Q: The target is FlgN protein: MLDDFRENLSSLASTELALYNELALLVQKEGECVRSGDLDCLLSILVEKQDVISRQELVQEGWNTICTGLGLSEGRDGPVFWEKVASLLGPDGTDDLKASLAVIRDVAGSVLEEEQEVQTLLEEHVADLRKEMLRLNRGKKAVHGYYKSGGSF

The starting minibinder is: QRSDDWLRFMRNFLERKFAAIEAALKAAEPAGDPDRVEEVRQMRLHVEVEVYEEVRRYLNRRMRSRLRQ

Here is the predicted structure of the unmutated complex.
């Protein structure tokens, strides 16, 4: 019973960290695709990212199940969560889980920061493409239909 | 799941558009039609901007959803 509970917590934390590390690598590749202007690469990376995100959602459901079983509505990592986990594992039995969740928070924060940088790279790339379109438009008299319809649906 | 469907749709859309653009360019260059070649090149830039803008909007929606959690 207690060994199963401890193993379940450890397995969820280990899986979550592995998925965030996968996301970190994919966000780095995403930035590389944007810098190189490789749109096929970018869309392929976004598909891989969505698969990892979907697997992370399953891990969050695992945490939600644990928290519900402990009678918690606030989720993990709050003071009530740690009180309940310590009551089951002993006060010394929570140290590894606390360390794991701290590492997960650090990696997740880094991934969000890198994703924001990719947003900036995308904005810059679109601006560059629009400058190129303007340069070509000045070189010849207007091809009206193409420029007018681009943003409409 | 809806996000996966949107991404798959965008890849298929891009593949079809670029294949059609490359075919049009391949036909225009040997025929010696410089106006048509330039028209096709402008169509490619337009498609790229549209796809990058849709990707940017997709990522922005995902970021906002995560921040609410």
């Amino acid at each position: 019973m207690l060994d199963d509970f401890r193993e379940n917590l450890s397995s969820l934390a280990s899986t979550e960290l592995a998925l965030y590390n996968e996301l970190a690598l994919l966000v780095q590749k995403e930035g590389e695709c944007v810098r190189s202007g490789d749109l096929d690469c970018l869309l392929s990376i976004l598909v891989e990212k969505q698969d990892v995100i979907s697997r992370q959602e399953l891990v969050q459901e695992g945490w939600n199940t644990i928290c519900t079983g402990l009678g918690l509505s606030e989720g993990r990592d709050g003071p009530v969560f740690w009180e309940k986990v310590a009551s089951l594992l002993g006060p010394d039995g929570t140290d590894d889980l606390k360390a794991s969740l701290a590492v997960i928070r650090d990696v997740a924060g880094s991934v969000l920061e890198e994703e924001q940088e990719v947003q900036t790279l995308l904005e810059e790339h679109v601006a560059d493409l629009r400058k190129e379109m303007l340069r070509l438009n000045r070189g010849k008299k207007a091809v009206h239909g193409y420029y007018k319809s681009g943003g409409s649906f | 799941q809806r996000s996966d469907d949107w991404l798959r749709f965008m890849r298929n859309f891009l593949e079809r558009k670029f294949a059609a653009i490359e075919a049009a360019l391949k036909a225009a260059e040997p025929a010696g039609d410089p106006d048509r070649v330039e028209e096709v090149r402008q169509m490619r830039l337009h498609v790229e901007v549209e796809v990058y803008e849709e990707v940017r909007r997709y990522l922005n929606r995902r970021m906002r959803s995560r921040l609410r959690q």

A: Every structure and every effect of an edit described here is computed, not measured.

Q: Take S3L, L45H and H46W together. In the binder's first helix, S3 rests against target Q50. In its second, L45 touches target E132 and M133, and H46 also meets M133. Do these edits make a better predicted binder?

A: No, a far worse one. The variant has no reliable placement on the target, so its contacts are unknown. A polar histidine and a bulky tryptophan may fit poorly around target M133, but no edit can be blamed alone. The starting design remains the template, meaning the best design so far, from which each variant is made.

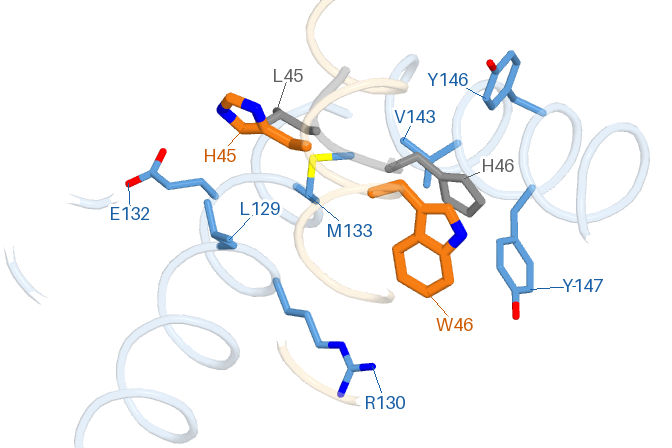
Binder edits L45H and H46W near target E132, M133 and Y146, with old side chains gray, new ones orange and target residues blue. In every panel, a dashed line is a polar contact in that particular model; the description keeps to bonds found in a majority of the models.

Q: Binder L14 lies against target L39, and binder D35 only grazes target K140. Judge the L14W, D35G variant: does predicted binding drop?

A: Yes, it drops, and the template stays. No dependable bound structure emerges. Tryptophan might crowd target L39, or the flexible glycine might loosen the binder's second helix.

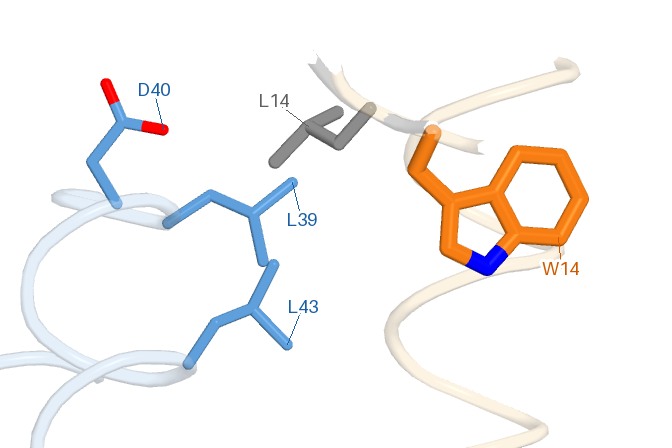
Binder edit L14W beside target L39, D40 and L43.

Q: Binder L7 touches target L46 and V47, while binder Y52 sits among target L39, L42, L122, H125, V126 and L129. With L7D and Y52L, is modelled binding stronger or weaker?

A: Weaker, so neither edit is kept. The binder's position becomes uncertain. Aspartate would put a charge against hydrocarbon side chains, and leucine would fill less space than the aromatic ring; either could contribute.

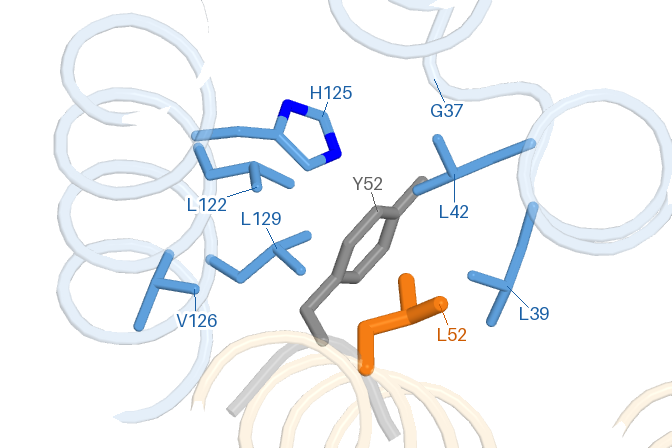
Binder edit Y52L, overlaid on the template's pose, among target L39, L42, L122 and H125.

Q: Binder R56 lies along target L122 and E123, forming a salt bridge with the latter. Is R56Y expected to improve the binder?

A: No, it makes it worse and is set aside. The model cannot place this variant with confidence. Arginine probably suits the spot because its long stem can cover a leucine while its positive tip pairs with a glutamate. Tyrosine lacks that charge.

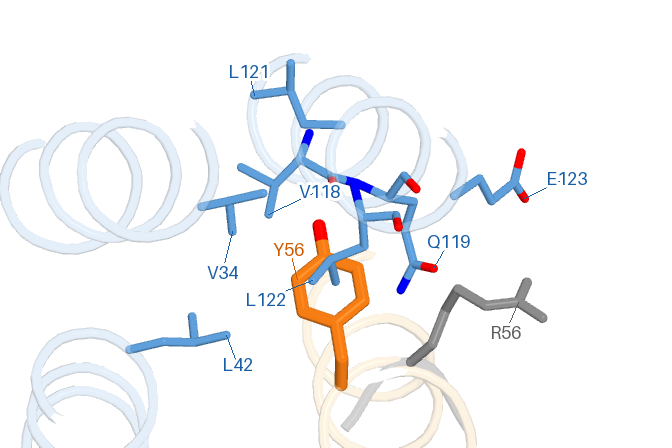
Binder edit R56Y, overlaid on the template's pose, near target Q119, L122 and E123.

Q: Consider D4R with Y52F. Binder D4 just brushes target Q50, and binder Y52 occupies the leucine-rich patch around target L39 and L122. Does computed binding fall?

A: No, it climbs, and this becomes the template. Binder R4 forms a salt bridge with target D51. Binder F52 keeps most of the tyrosine's neighbours, trading target V126 for G37, and binder V55 gains target L42. Complementing an acid may help, as may removing a hydroxyl from oily surroundings, but the two effects are not separated.

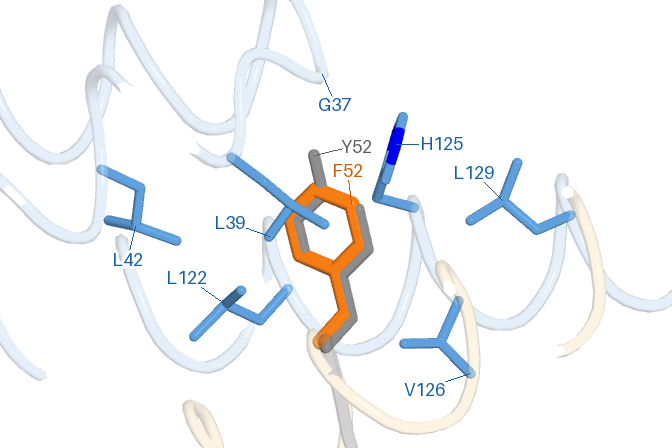
Binder edit Y52F among target G37, L39, L42, L122 and H125.

Q: Binder H46 now only skims target M133, and binder E48 leans on target L39. Pick the word for predicted binding with H46V and E48L: stronger or weaker?

A: Weaker, and the template is unchanged. Binder V46 meets target M133, and binder L48 meets target L129. Elsewhere, binder R11 leaves target L43 to hydrogen-bond with S44, binder Y58 gains target L46, and binder L67 loses target L112. These mixed changes offer no clear explanation.

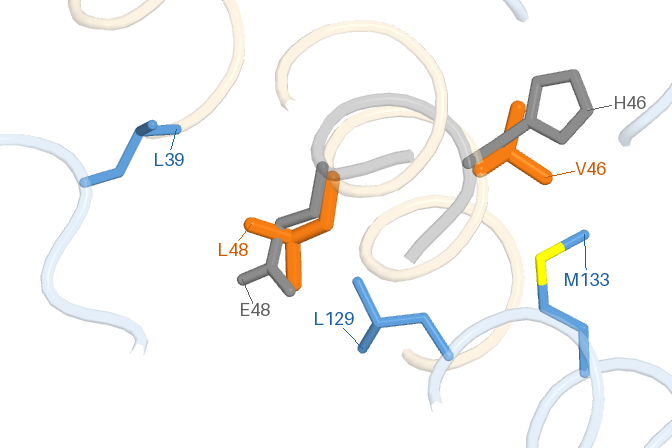
Binder edits E48L and H46V with target L39, L129 and M133.

Q: Binder E39 has no steady partner, F52 fills the target's leucine patch, and N60 lightly touches target Q119. Do E39H, F52H and N60D give a better binder in the model?

A: No, a much worse one, which is discarded. It has no trustworthy bound arrangement. A polar histidine among the target's leucines is a plausible cause, though the other edits may share responsibility.

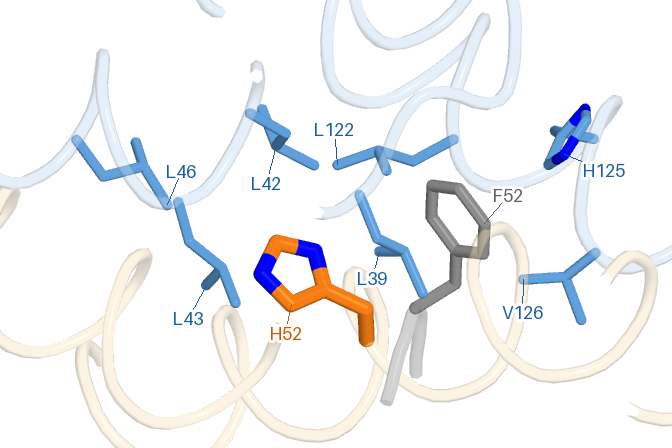
Binder edit F52H, overlaid on the template's pose, near target L39, L42, L122 and H125.

Q: Binder Q42 hardly reaches target L136, N137 and K140. Judge Q42L: does predicted binding drop?

A: No, it rises, and the edit joins the template. Binder L42 settles against target M133, L136 and N137. Leucine favors helices and probably covers the nonpolar methionine and leucine better than glutamine does. The gain comes despite binder R66 approaching the similarly charged target K49.

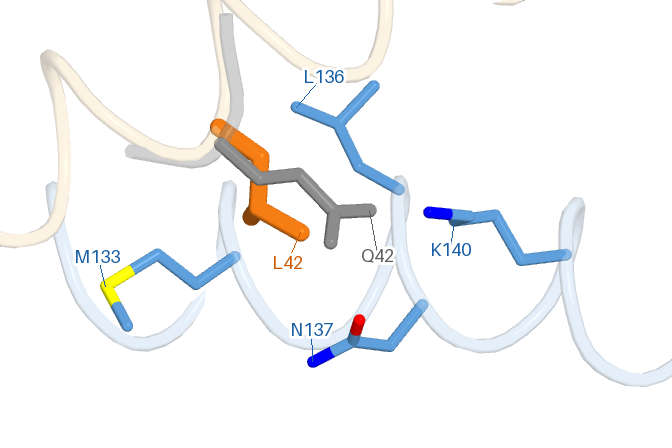
Binder edit Q42L beside target M133, L136, N137 and K140.

Q: Binder L45 rests on target E132 and M133. Is expected binding with L45F stronger or weaker?

A: Far weaker, so leucine stays. Phenylalanine retains both neighbours and adds target L129 and L136, so the contacts alone do not explain the loss. The rigid ring may be too bulky here; touching more residues need not mean fitting better.

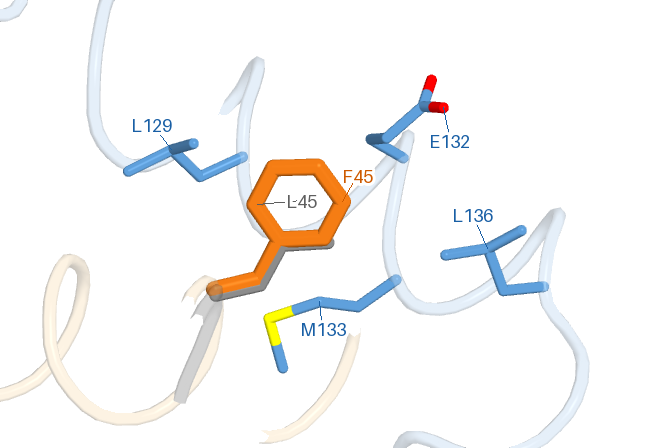
Binder edit L45F against target L129, E132, M133 and L136.

Q: Binder R4 pairs with target D51, and binder E48 touches target L39. Do R4F and E48D improve the predicted binding?

A: No, they worsen it, and both are dropped. Binder F4 lies on target Q50 without the salt bridge, while the shorter D48 scarcely reaches target L39 or L129. Binder E38 also loses target L136. Lost charge pairing and reduced reach could both matter.

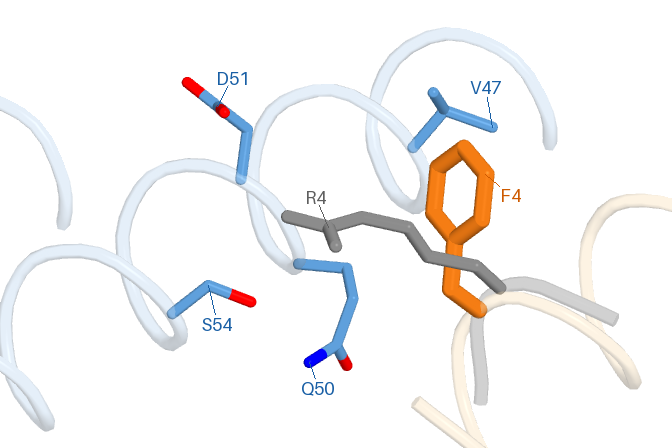
Binder edit R4F near target V47, Q50, D51 and S54.

Q: L45A trims the binder leucine that meets target E132 and M133. Does modelled binding decline?

A: Yes, it declines, and the template keeps L45. Alanine touches only target M133. Taken with L45F, this suggests a size preference: alanine covers too little, while phenylalanine is hard to accommodate.

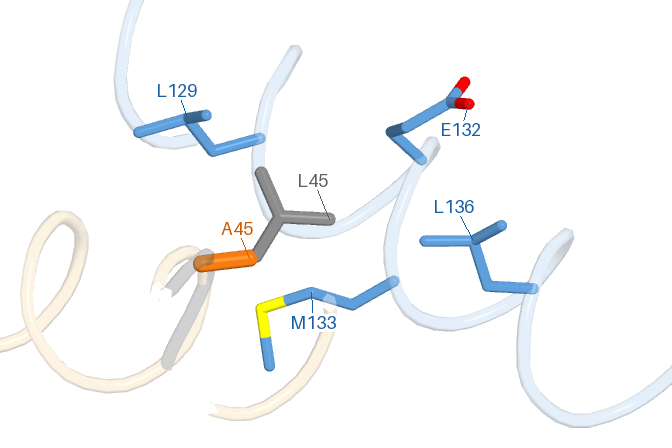
Binder edit L45A facing target L129, E132, M133 and L136.

Q: Binder R4 bridges to target D51, binder L45 contacts target E132 and M133, and binder V51 touches target L39. With R4Q, L45I and V51P, is computed binding stronger or weaker?

A: Much weaker, and nothing carries forward. The complex is too uncertain to read contacts from. Proline may disrupt the second helix, glutamine cannot form a salt bridge, and isoleucine branches differently from leucine. Their separate costs are unknown.

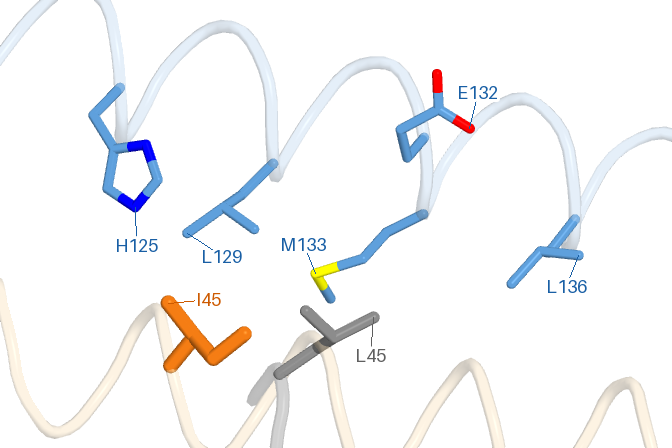
Binder edit L45I near target L129, E132, M133 and L136.

Q: Binder R11 lies against target L43, and binder V49 against target L129 and R130. Do R11Y and V49I make a better predicted binder?

A: No, a worse one, so the template stands. Both new side chains keep those partners, and I49 adds target M133, while binder E48 loses target L39. The contacts leave the cause unclear, though lost charge or extra bulk might play a part.

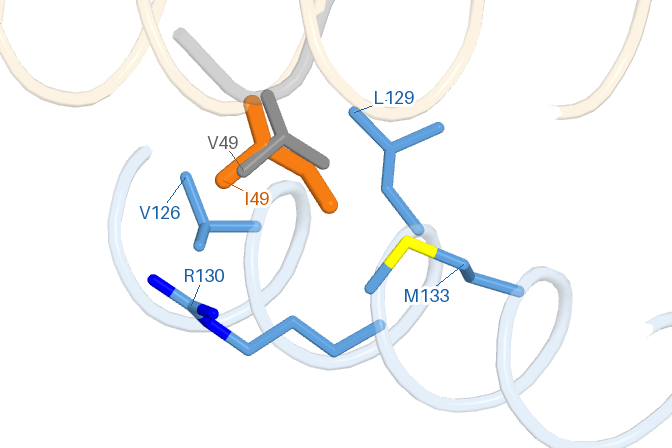
Binder edit V49I beside target V126, L129, R130 and M133.

Q: Binder L14 touches target L39 and L43, and binder V51 also meets L39. Judge L14Y with V51A: does expected binding drop?

A: No, it climbs, and both edits enter the template. Y14 and A51 each contact target L39. Binder R11 gains a salt bridge with target D40, and binder E48 moves from target L39 to L129, although binder F52 loses L129 and binder E38 loses target L136. The smaller alanine may make room for the tyrosine, but neither edit appears alone.

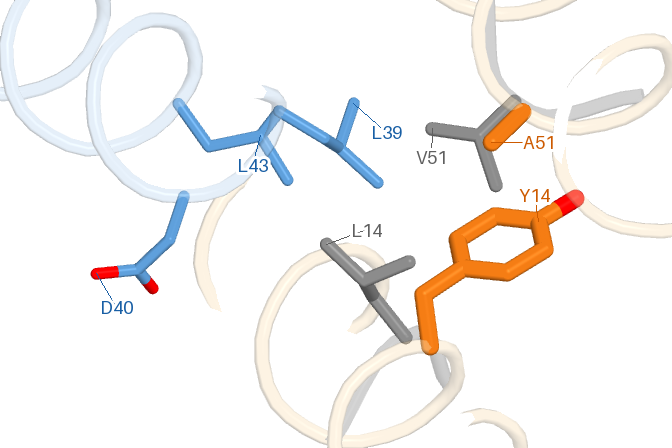
Binder edits L14Y and V51A around target L39, D40 and L43.

Q: Binder E53 touches target V126 and forms a salt bridge with R130. Binder R62 hydrogen-bonds to target Q50, and binder M63 spans target L112, E115, Q116 and Q119. With E53A, R62Y and M63L, is predicted binding stronger or weaker?

A: Far weaker, and the edits are left behind. The binder shifts on the target. A53 makes a backbone hydrogen bond with target Q119, Y62 meets target I53 and hydrogen-bonds to E57, and L63 retains only target L112. The salt bridges to target R130 and D40 disappear. The replaced side chains may together help hold the binder in register.

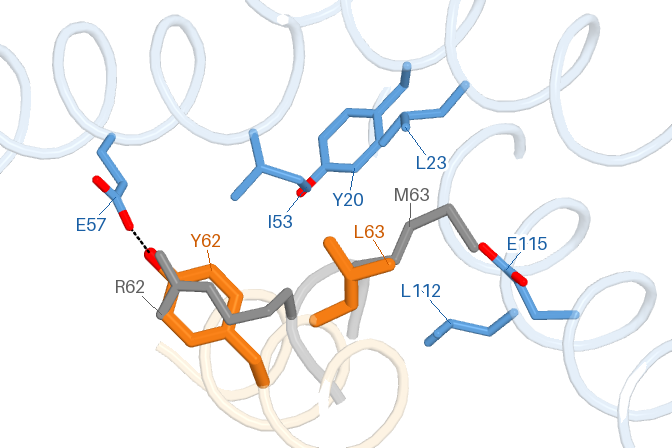
Binder edits M63L and R62Y near target I53, E57, L112 and E115, with the template overlaid on the variant's pose.

Q: Binder Y58 hydrogen-bonds to target Q50, binder L59 rests on target L46, and binder N60 grazes target Q119. Do Y58F, L59N and N60E make a better binder in the model?

A: Yes, they do, and all are kept. Binder N59 hydrogen-bonds to target E30 and Q119, while F58 and E60 make only glancing contact. Binder V55 gains target L46, and binder R62 gains target I53, though it also nears the positive K49. Asparagine's match to polar neighbours is a plausible reason, but its contribution is not isolated.

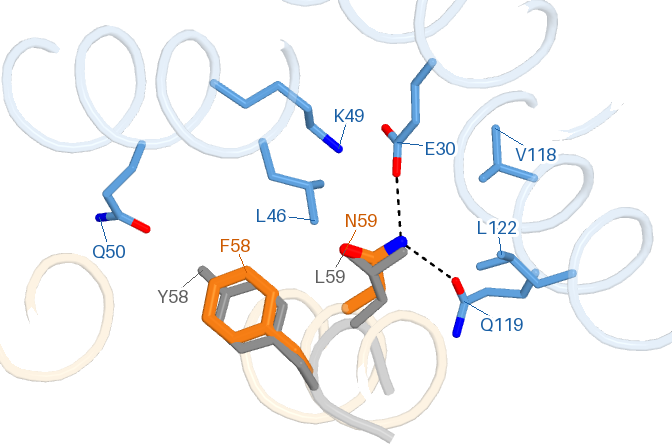
Binder edits L59N and Y58F near target E30, L46, Q50 and Q119.

Q: Which design comes out best overall?

A: That last variant, which carries D4R, L14Y, Q42L, V51A, Y52F, Y58F, L59N and N60E. It has a confidently modelled interface and is predicted to bind far better than the start: QRSRDWLRFMRNFYERKFAAIEAALKAAEPAGDPDRVEEVRLMRLHVEVEAFEEVRRFNERRMRSRLRQ

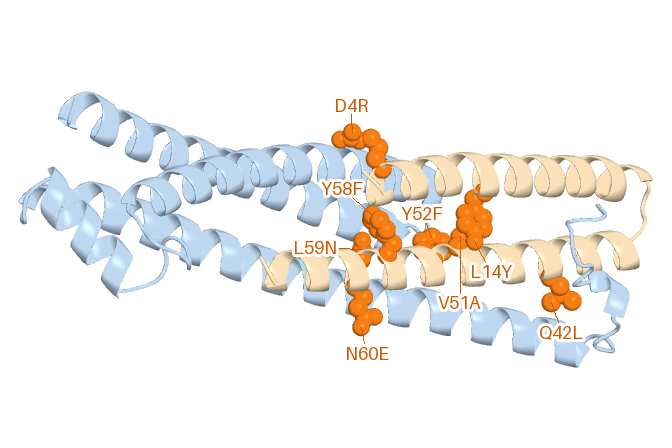
The whole final complex, with the target pale blue, the binder pale orange and side chains that differ from the start as orange spheres.

Q: What does this target want from a binder?

A: The predictions favor nonpolar side chains of the right size along its hydrophobic surface. Binder F52 and V55 cover the region around target L39, L42, L46 and L122, with binder L7 on target L46 and V47. Binder Y14, F18 and the small A51 surround target L39. Leucines at binder positions 42 and 45 suit the area around target M133, and both are supported by single edits.

Around that core, the predictions favor matched polar groups: binder R4 with target D51, binder D35 with target K140, binder N59 with target E30 and Q119, and binder R66 with target E115. That evidence comes from contacts and combined edits, whereas arginine at binder 56, beside target L122 and E123, directly outperforms tyrosine. Binder E53, R62 and M63 seem worth keeping as a group.

The clearest things to avoid are phenylalanine or alanine at binder 45 and tyrosine at 56. More tentatively, the predictions disfavor an acid at 7, histidine or leucine at 52, and proline or glycine within the second helix.